Antibody Fv variants against a pyruvate kinase C-terminal domain-containing protein

Target, from Bacteria candidate phyla: MKHEVYYWARPGKQNTDKTMEVALKRGKQLKIKHFVVASCSGYTTKRLLKKGEGISIISVSHQVGFRTSGQSEMSKKTEEYLTKKGVTVYTGTHFFGGLGRAIRFRFGGLEVEELAANTLRILGQGVKVAVEIAIMALDAGLIPYDKEVISIGGTGQGADTAIVCLPKHGKEFFSFDVREIICKPRLRK

Starting Fv: VH: QVQLVQSGSEVKKPGASVKVSCKASGYNFDYYEYSWVRQAPGQGLEWMGWIESNDGEVKYGNNLQGRVTVTTDTSTATAYMEVRSLTSDDTAVYYCARTEFEKGDMLLDVWGQGTLVTVSS VL: DVVMTQSPLSLPVTLGQPASISCRSSQSLDDILGNTSLNWFQQRPGQSPRRLIYKVSNRASGVPDRFSGSGSGTTFTLKISRVEAEDVGIYYCMQSDDYKATFGQGTKVEIK

Folding the sequences together gives this model.
Amino acid sequence: MKHEVYYWARPGKQNTDKTMEVALKRGKQLKIKHFVVASCSGYTTKRLLKKGEGISIISVSHQVGFRTSGQSEMSKKTEEYLTKKGVTVYTGTHFFGGLGRAIRFRFGGLEVEELAANTLRILGQGVKVAVEIAIMALDAGLIPYDKEVISIGGTGQGADTAIVCLPKHGKEFFSFDVREIICKPRLRK
Amino acid sequence: QVQLVQSGSEVKKPGASVKVSCKASGYNFDYYEYSWVRQAPGQGLEWMGWIESNDGEVKYGNNLQGRVTVTTDTSTATAYMEVRSLTSDDTAVYYCARTEFEKGDMLLDVWGQGTLVTVSS
Amino acid sequence: DVVMTQSPLSLPVTLGQPASISCRSSQSLDDILGNTSLNWFQQRPGQSPRRLIYKVSNRASGVPDRFSGSGSGTTFTLKISRVEAEDVGIYYCMQSDDYKATFGQGTKVEIK
Repeated sequence: MKHEVYYWARPGKQNTDKTMEVALKRGKQLKIKHFVVASCSGYTTKRLLKKGEGISIISVSHQVGFRTSGQSEMSKKTEEYLTKKGVTVYTGTHFFGGLGRAIRFRFGGLEVEELAANTLRILGQGVKVAVEIAIMALDAGLIPYDKEVISIGGTGQGADTAIVCLPKHGKEFFSFDVREIICKPRLRK
Repeated sequence: QVQLVQSGSEVKKPGASVKVSCKASGYNFDYYEYSWVRQAPGQGLEWMGWIESNDGEVKYGNNLQGRVTVTTDTSTATAYMEVRSLTSDDTAVYYCARTEFEKGDMLLDVWGQGTLVTVSS
Repeated sequence: DVVMTQSPLSLPVTLGQPASISCRSSQSLDDILGNTSLNWFQQRPGQSPRRLIYKVSNRASGVPDRFSGSGSGTTFTLKISRVEAEDVGIYYCMQSDDYKATFGQGTKVEIK
């Protein structure tokens, strides 16, 4: 099988629209209907929604309390808008940042979740995010098991990375199958 | 019925600002974007920008040099457009249009009646 | 910026005869998904613009079937199969690539 991989010059939000285009194109080619997208404010999800048709979108936001205890970073108006447009908005504990982070904060050290996350970051922040949100969506029952999905992550805000993956539950992390990198930044910074 | 009703015509001096309102009725204001388009006398249409009502995200045309600000007030279902530092070249009819994107296409499906802004000394 | 160039700028027509308006873009309007964001608007004298055609060839609700759009890449055409008196006005093409919009200069359609 031969297919193009797109490399952006630098990471970040400026790549969002092109990332959505190439992800949607690959999804049509592979007949993949499930898209998982990281979006803390809803900006990234809206850009996918504006270009997509006939796809199921799972928007994974930061966990409640990520920045401010008890508060979501996505406004209620944005969540209602996305829900009205058929997007599933999911908020939950970050796969790589849950209990391991609490243990580090209380006792110090490097936790295995953090090591796994930093290993994935060798391929860029967007690849780490794309893997993370696909696991979270699967563990929440929001995407089908044993079927390919397209997962979209980024660096900071927006999107710069899209993968084709066969997601596995968090307990089966090492069986997670990244089948294609559709796009990513050429540079990590 | 679905409609956009704009504020009345205005006469301004050079260097002043103008703020045009666009009130929506007959649908949920928060589910749409709002574009502003102007038309100088005897000339064509110029797209000025759009705003997402639900979060305030904006996109502006390249030729306006940062003099334009668009806003919304969801509690009154009203979109606003302000042009600062007016010159005679800003004399135009200003239209608002309800905006929606479909497969990346910008759909301007409902238009206001237009607001004439005249800039003269 | 994408530049949209219409021709002709003035189009005198005879009632009941066909009319054709051309619109050319400075770059391709086709995206990699196979979608093309090219729209046509009609502005009757003294009225606000109204949408006629979206995505090259789709008629908006309430637009008579005598209006049709075609084209791809950089070249697009609006056709009126049989011009009626109510078709007098100015016709604009608009591209909306990259979430920004650019209009053509307009084509004034008048009855001879």

The site is mostly helical and rich in lysine. The heavy chain faces target Y43, K46, R47, K50 and E53, along with the stretch from S75 to K85. The light chain meets the helix carrying target D17 to K25 and also reaches R47, K50 and K51. Numbering is sequential along each chain, with binder residues marked heavy or light.

All structures and outcomes here are computed predictions, with no measured affinities behind them. Each variant is compared with the reference, the best design so far, initially the starting Fv.

1. Q: Heavy S53 has no steady contact, while light L33 rests against target L24 and K25 and hydrogen-bonds through backbone to K28. Would heavy S53E/light L33F outcompete the reference? A: No, it is predicted to lose badly. No reliable pose emerges. The ring may crowd leucine's spot, though either substitution could be responsible.

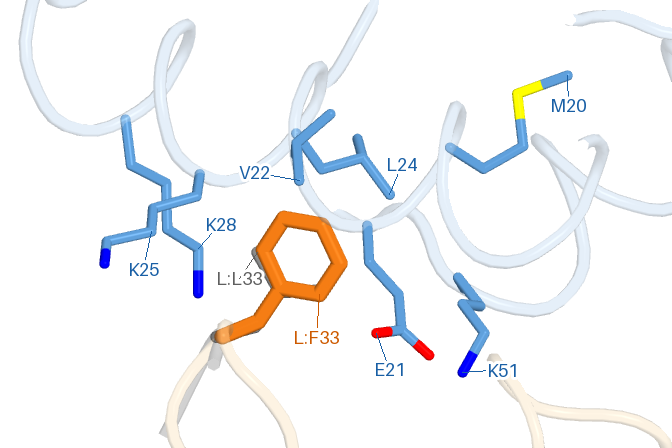
Light L33F laid onto the reference pose near target L24, K25 and K28, with the old side chain gray, the new one orange and target residues blue. Each close-up shows one of several predicted models, with close polar atoms joined by dashes; some don't hold up in repeat predictions, and the text doesn't count them.

2. Q: Heavy N54 hydrogen-bonds to target K46 and touches K77 and Y81; light Y99 lies against target D17, R47, K50 and K51. Would ordering heavy N54R/light Y99K give me a better binder? A: No, a far worse one by prediction. Its placement is uncertain, plausibly because both new positive charges face basic residues.

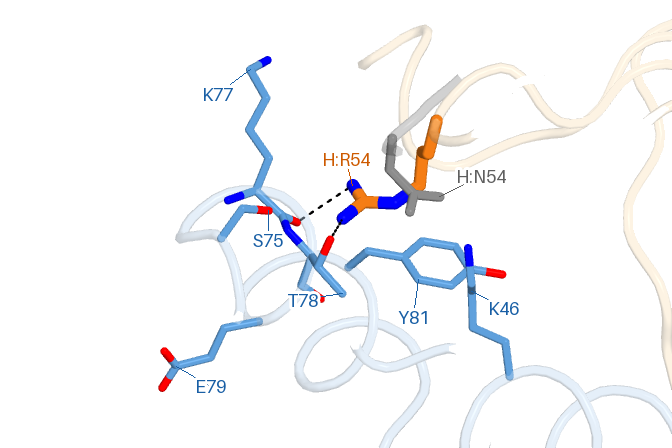
Heavy N54R near target K46, K77 and Y81.

3. Q: Heavy F101 leans on target K50, and light I32 on target E21, V22 and K25. With heavy F101Y/light I32K, would binding get stronger? A: No, it is expected to weaken sharply. The model cannot settle on a complex. Lysine may suit the nonpolar V22 and positive K25 poorly.

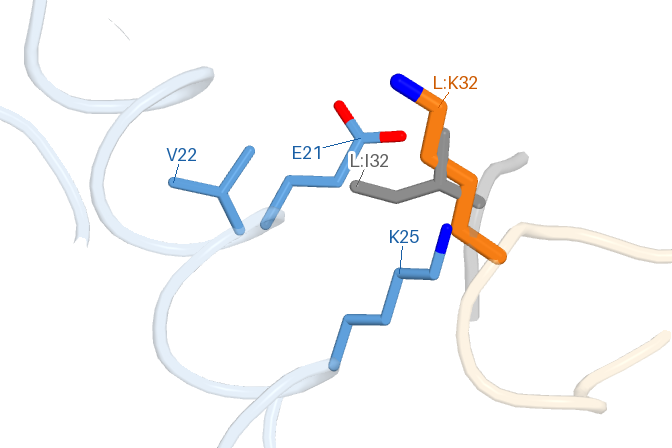
Light I32K near target E21, V22 and K25.

4. Q: Light I32 covers target E21, V22 and K25, and light Y99 spans target D17, R47, K50 and K51. Any binding penalty from light I32L/Y99T? A: Yes, a large predicted penalty, with no dependable pose. Threonine probably cannot replace the ring's broad surface, and leucine's different branching may also matter.

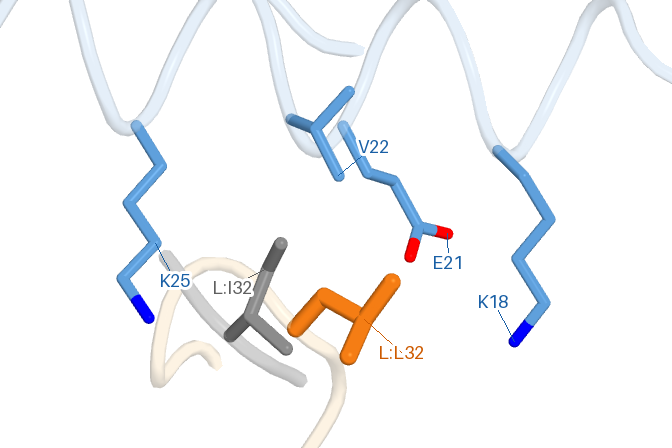
Light I32L near target K18, E21, V22 and K25.

5. Q: Heavy Y31 sits against target Y81 and K84, and heavy G104 shares a backbone hydrogen bond with target K50. Would heavy Y31D/G104S strengthen the grip? A: No, the modelled grip is much weaker. Yet heavy D31 forms a salt bridge with target K84, heavy S104 keeps the backbone bond and hydrogen-bonds to target K51, and heavy S53 gains a backbone bond to target K77. These contacts leave the loss unexplained.

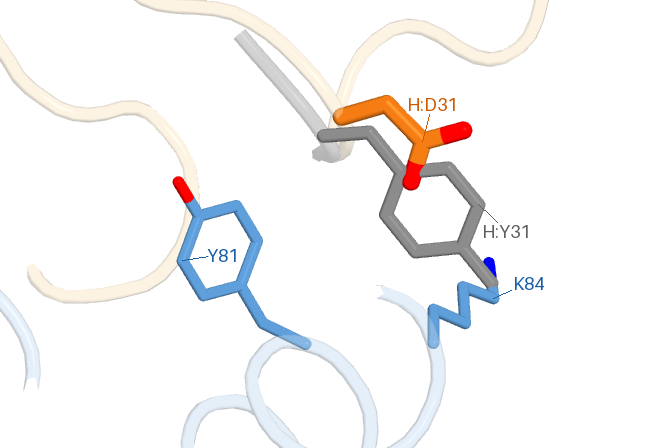
Heavy Y31D near target Y81 and K84.

6. Q: Heavy Y31 contacts target Y81 and K84, and light I32 contacts target E21, V22 and K25. Does heavy Y31D/light I32T strengthen, weaken or preserve binding? A: It greatly weakens it, by this prediction. Heavy D31 only grazes the target, and light T32 hydrogen-bonds to target E21 but leaves V22 and K25. Heavy S53 gains a backbone bond to target K77, while the links from heavy E100 to target K85 and light L33 to target K28 disappear. Lost nonpolar contact may outweigh the new bonds.

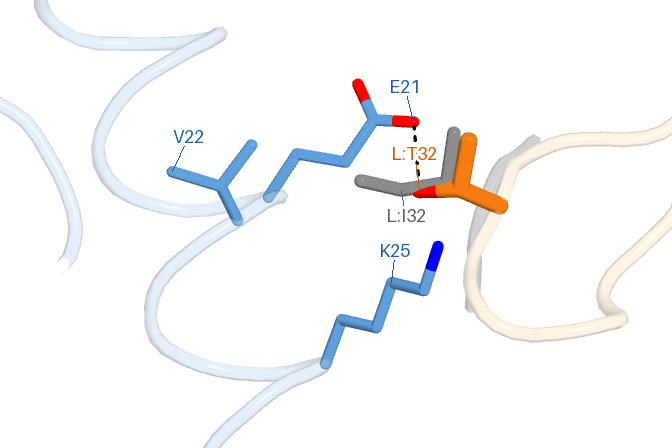
Light I32T near target E21, V22 and K25.

7. Q: Heavy Y31 touches target Y81 and K84, and heavy D55 forms a salt bridge with target K46. Would heavy Y31R/D55F outcompete the reference? A: No, it is predicted to fall far behind. No convincing complex forms, perhaps because adding a positive charge and removing an acid both work against this basic surface.

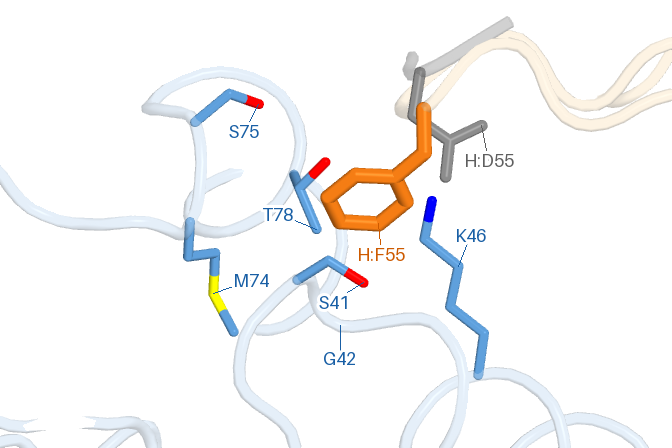
Heavy D55F laid onto the reference pose near target K46, S75 and T78.

8. Q: Heavy K103 forms a salt bridge with target E53, and both it and heavy G104 bond backbone to backbone with target K50. Would ordering heavy K103F/G104A give me a better binder? A: No, a much worse one is expected, and its pose is unresolved. Phenylalanine cannot keep the salt bridge, and alanine may constrain the loop.

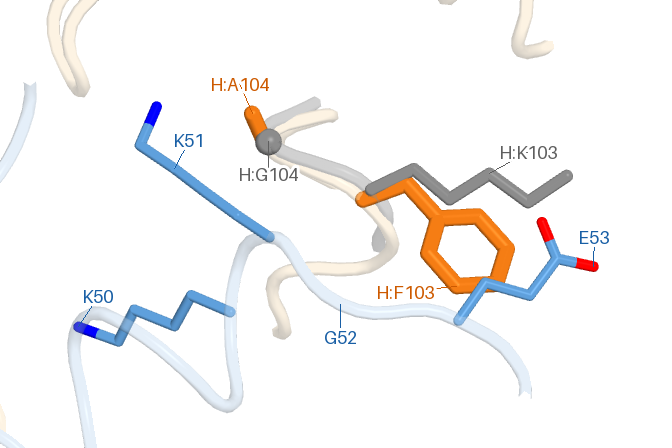
Heavy K103F/G104A near target K50, K51 and E53.

9. Q: Heavy Y31 rests on target Y81 and K84; heavy N54 hydrogen-bonds to target K46 and touches K77 and Y81. With heavy Y31D/N54P, would binding get stronger? A: Yes, it is predicted to strengthen, and this becomes the reference. Heavy D31 forms a salt bridge with target K84. Heavy P54 bonds through backbone to target K46 and nestles against K77, T78 and Y81. Heavy E52 shifts its salt bridge from target K46 to R47, heavy D55 trades K46 for a hydrogen bond to target S75, and heavy W50 meets target K50, while heavy E100 loses target K85. Proline may stiffen CDR-H2 favorably. Heavy Y31D also appears in variants 5 and 6, which points toward proline, but neither substitution is tested alone.

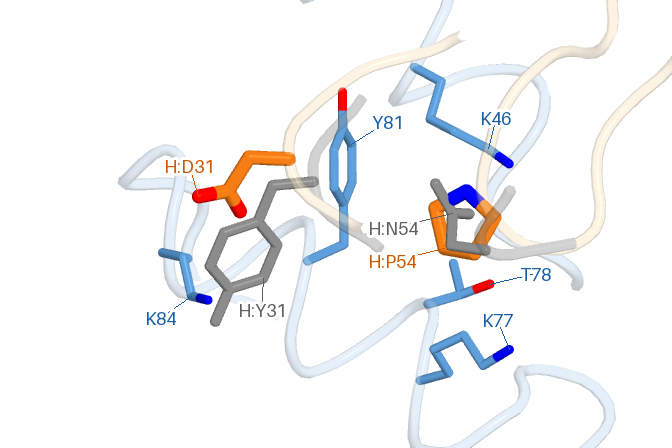
Heavy Y31D/N54P near target K46, K77, T78, Y81 and K84.

10. Q: Heavy D31 now pairs with target K84, and heavy G104 bonds to the target K50 backbone. Any binding penalty from heavy D31Y/G104R? A: Yes, a severe predicted penalty, with no trustworthy pose. The starting design accommodates this tyrosine, so a bulky arginine beside target K50 and K51 seems the likelier problem.

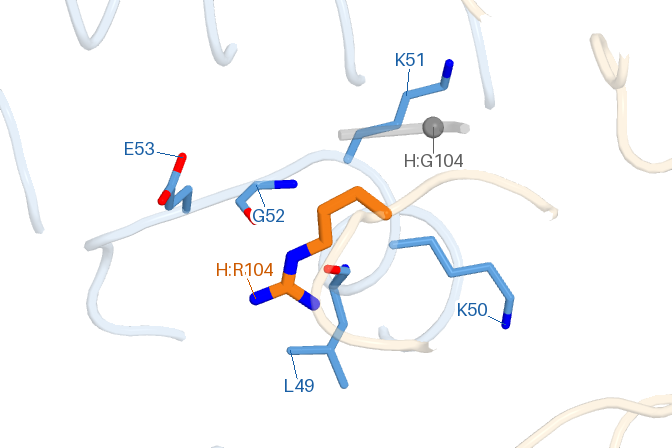
Heavy G104R laid onto the reference pose near target K50, K51 and E53.

11. Q: Heavy D55 hydrogen-bonds to target S75 and T78, and heavy F101 leans on target K50. Would heavy D55G/F101V strengthen the grip? A: No, the computed grip weakens. Heavy V101 still meets target K50, but heavy G55 merely brushes target K46. Heavy E52 swaps target R47 for K46, and light D98 pairs with R47. Heavy W50 and P54 lose target K50 and T78, respectively. Losing aspartate's hydrogen bonds may loosen CDR-H2.

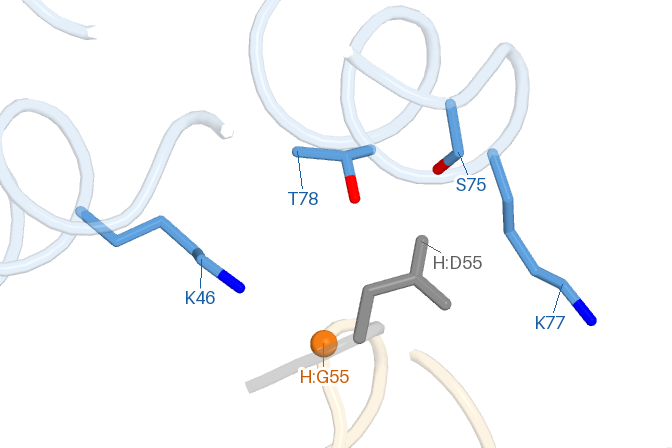
Heavy D55G near target K46, S75, K77 and T78.

12. Q: Heavy E33 forms a salt bridge with target K50; heavy E57 touches target Y43 and pairs with R47. Does heavy E33D/E57M strengthen, weaken or preserve binding? A: It strengthens it, by this prediction, and becomes the reference. Heavy D33 keeps the salt bridge, heavy M57 lies against target Y43 and R47, and light Y99 gains a hydrogen bond to R47. Light Y99 leaves target D17, and heavy W50 and P54 leave target K50 and T78. Methionine may suit the ring and arginine's hydrocarbon stem, though the shorter acid could contribute too.

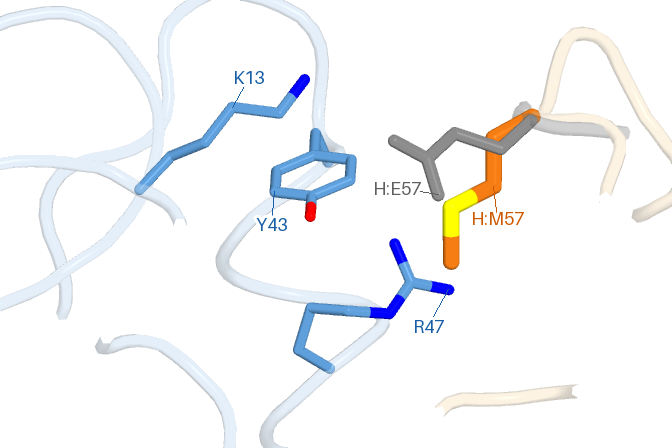
Heavy E57M near target Y43 and R47.

13. Q: Heavy G104 bonds to the target K50 backbone, and light D98 sits near the like-charged target D17. Would heavy G104Q/light D98K outcompete the reference? A: No, it is predicted to lose by a wide margin. Heavy Q104 keeps the backbone bond and hydrogen-bonds to target K51, while light K98 scarcely reaches target D17. At target E21, light D31 loses contact and light I32 trades a backbone bond for packing. These contacts do not clearly explain so large a drop.

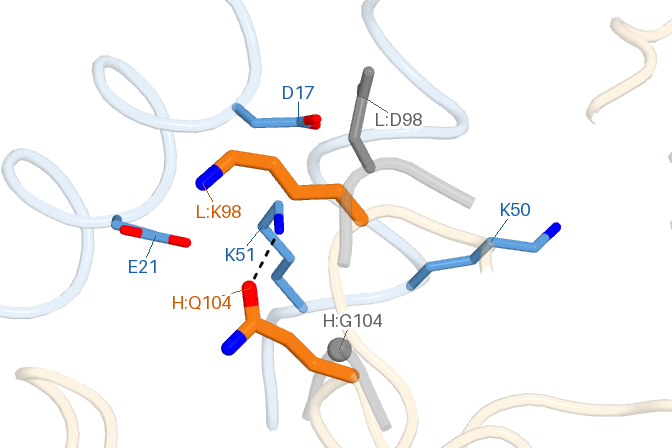
Heavy G104Q/light D98K near target D17, E21, K50 and K51.

14. Q: Heavy F101 rests on target K50, and heavy K103 pairs with target E53. Would ordering heavy F101W/K103Y give me a better binder? A: No, a far worse one by prediction, with no secure placement. As in variant 8, a ring removes the salt bridge, and tryptophan may add crowding.

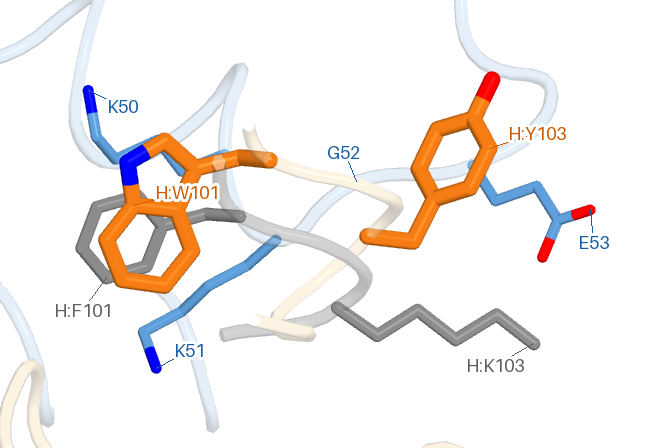
Heavy F101W/K103Y near target K50, K51 and E53.

15. Q: Light I32 touches target V22 and bonds through backbone to E21; light L33 lies against target L24 and K25. With light I32E/L33V, would binding get stronger? A: No, it is expected to weaken greatly, and the pose is unreliable. Glutamate may repel target E21, and valine may fall short of L24.

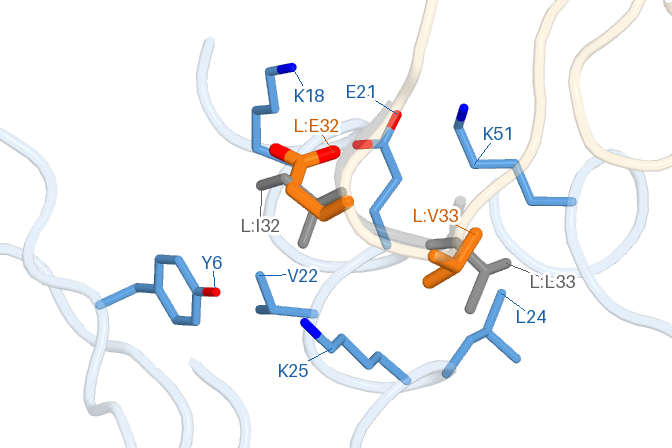
Light I32E/L33V laid onto the reference pose near target E21, V22, L24 and K25.

16. Q: Heavy D55 hydrogen-bonds to target S75 and T78, and light L33 contacts target L24 and K25. Any binding penalty from heavy D55I/light L33I? A: Yes, a large predicted penalty, with no credible pose. Isoleucine cannot make aspartate's side-chain hydrogen bonds, and it may fit leucine's spot poorly.

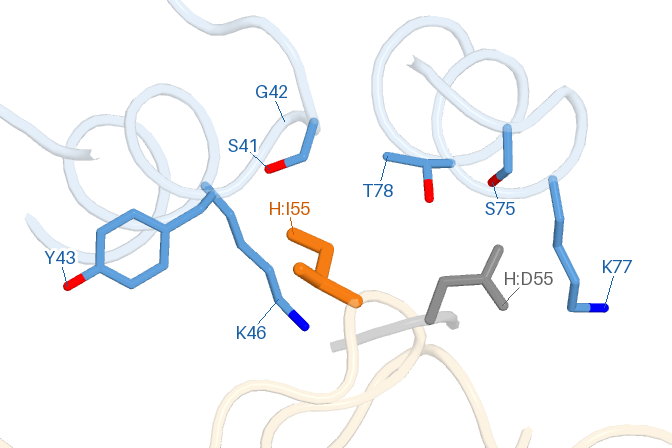
Heavy D55I near target K46, S75 and T78.

The best design is variant 12, carrying heavy Y31D/E33D/N54P/E57M. It is predicted to bind far better than the start, with a confidently modelled interface.

Final Fv: VH: QVQLVQSGSEVKKPGASVKVSCKASGYNFDDYDYSWVRQAPGQGLEWMGWIESPDGMVKYGNNLQGRVTVTTDTSTATAYMEVRSLTSDDTAVYYCARTEFEKGDMLLDVWGQGTLVTVSS VL: DVVMTQSPLSLPVTLGQPASISCRSSQSLDDILGNTSLNWFQQRPGQSPRRLIYKVSNRASGVPDRFSGSGSGTTFTLKISRVEAEDVGIYYCMQSDDYKATFGQGTKVEIK

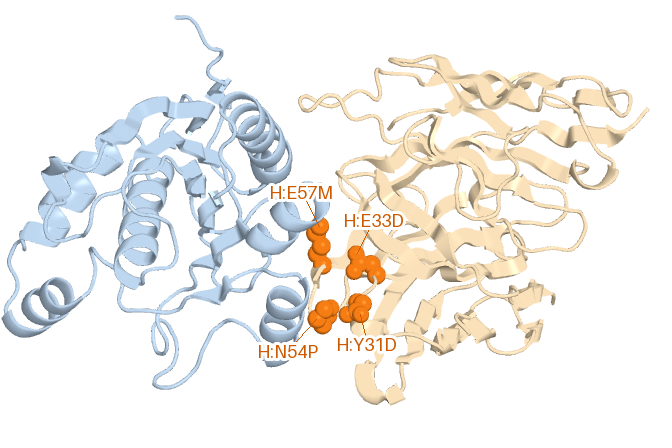
The final complex, with the target pale blue, the binder pale orange and side chains that differ from the start as orange spheres.

Because substitutions come in pairs, preferences at single positions are inferences. The predictions favor acids facing the target's basic residues: heavy D31 at K84, heavy D33 at K50, and heavy E52 at R47 and K50. They also favor heavy P54 against target K77 and Y81, heavy D55 bonding to target S75 and T78, and nonpolar heavy M57 over target Y43 and R47.

In CDR-H3, they favor keeping heavy F101 and G104 at target K50, and heavy K103 opposite target E53. The light chain contributes aliphatic I32 and L33 against target V22, L24 and K25, and aromatic Y99 against target R47 and K50.

The predictions disfavor new positive charges, any side chain tried at heavy 104, loss of heavy D55 or K103, and even conservative swaps at light 32 and 33. Extra hydrogen bonds alone do not ensure better predicted binding.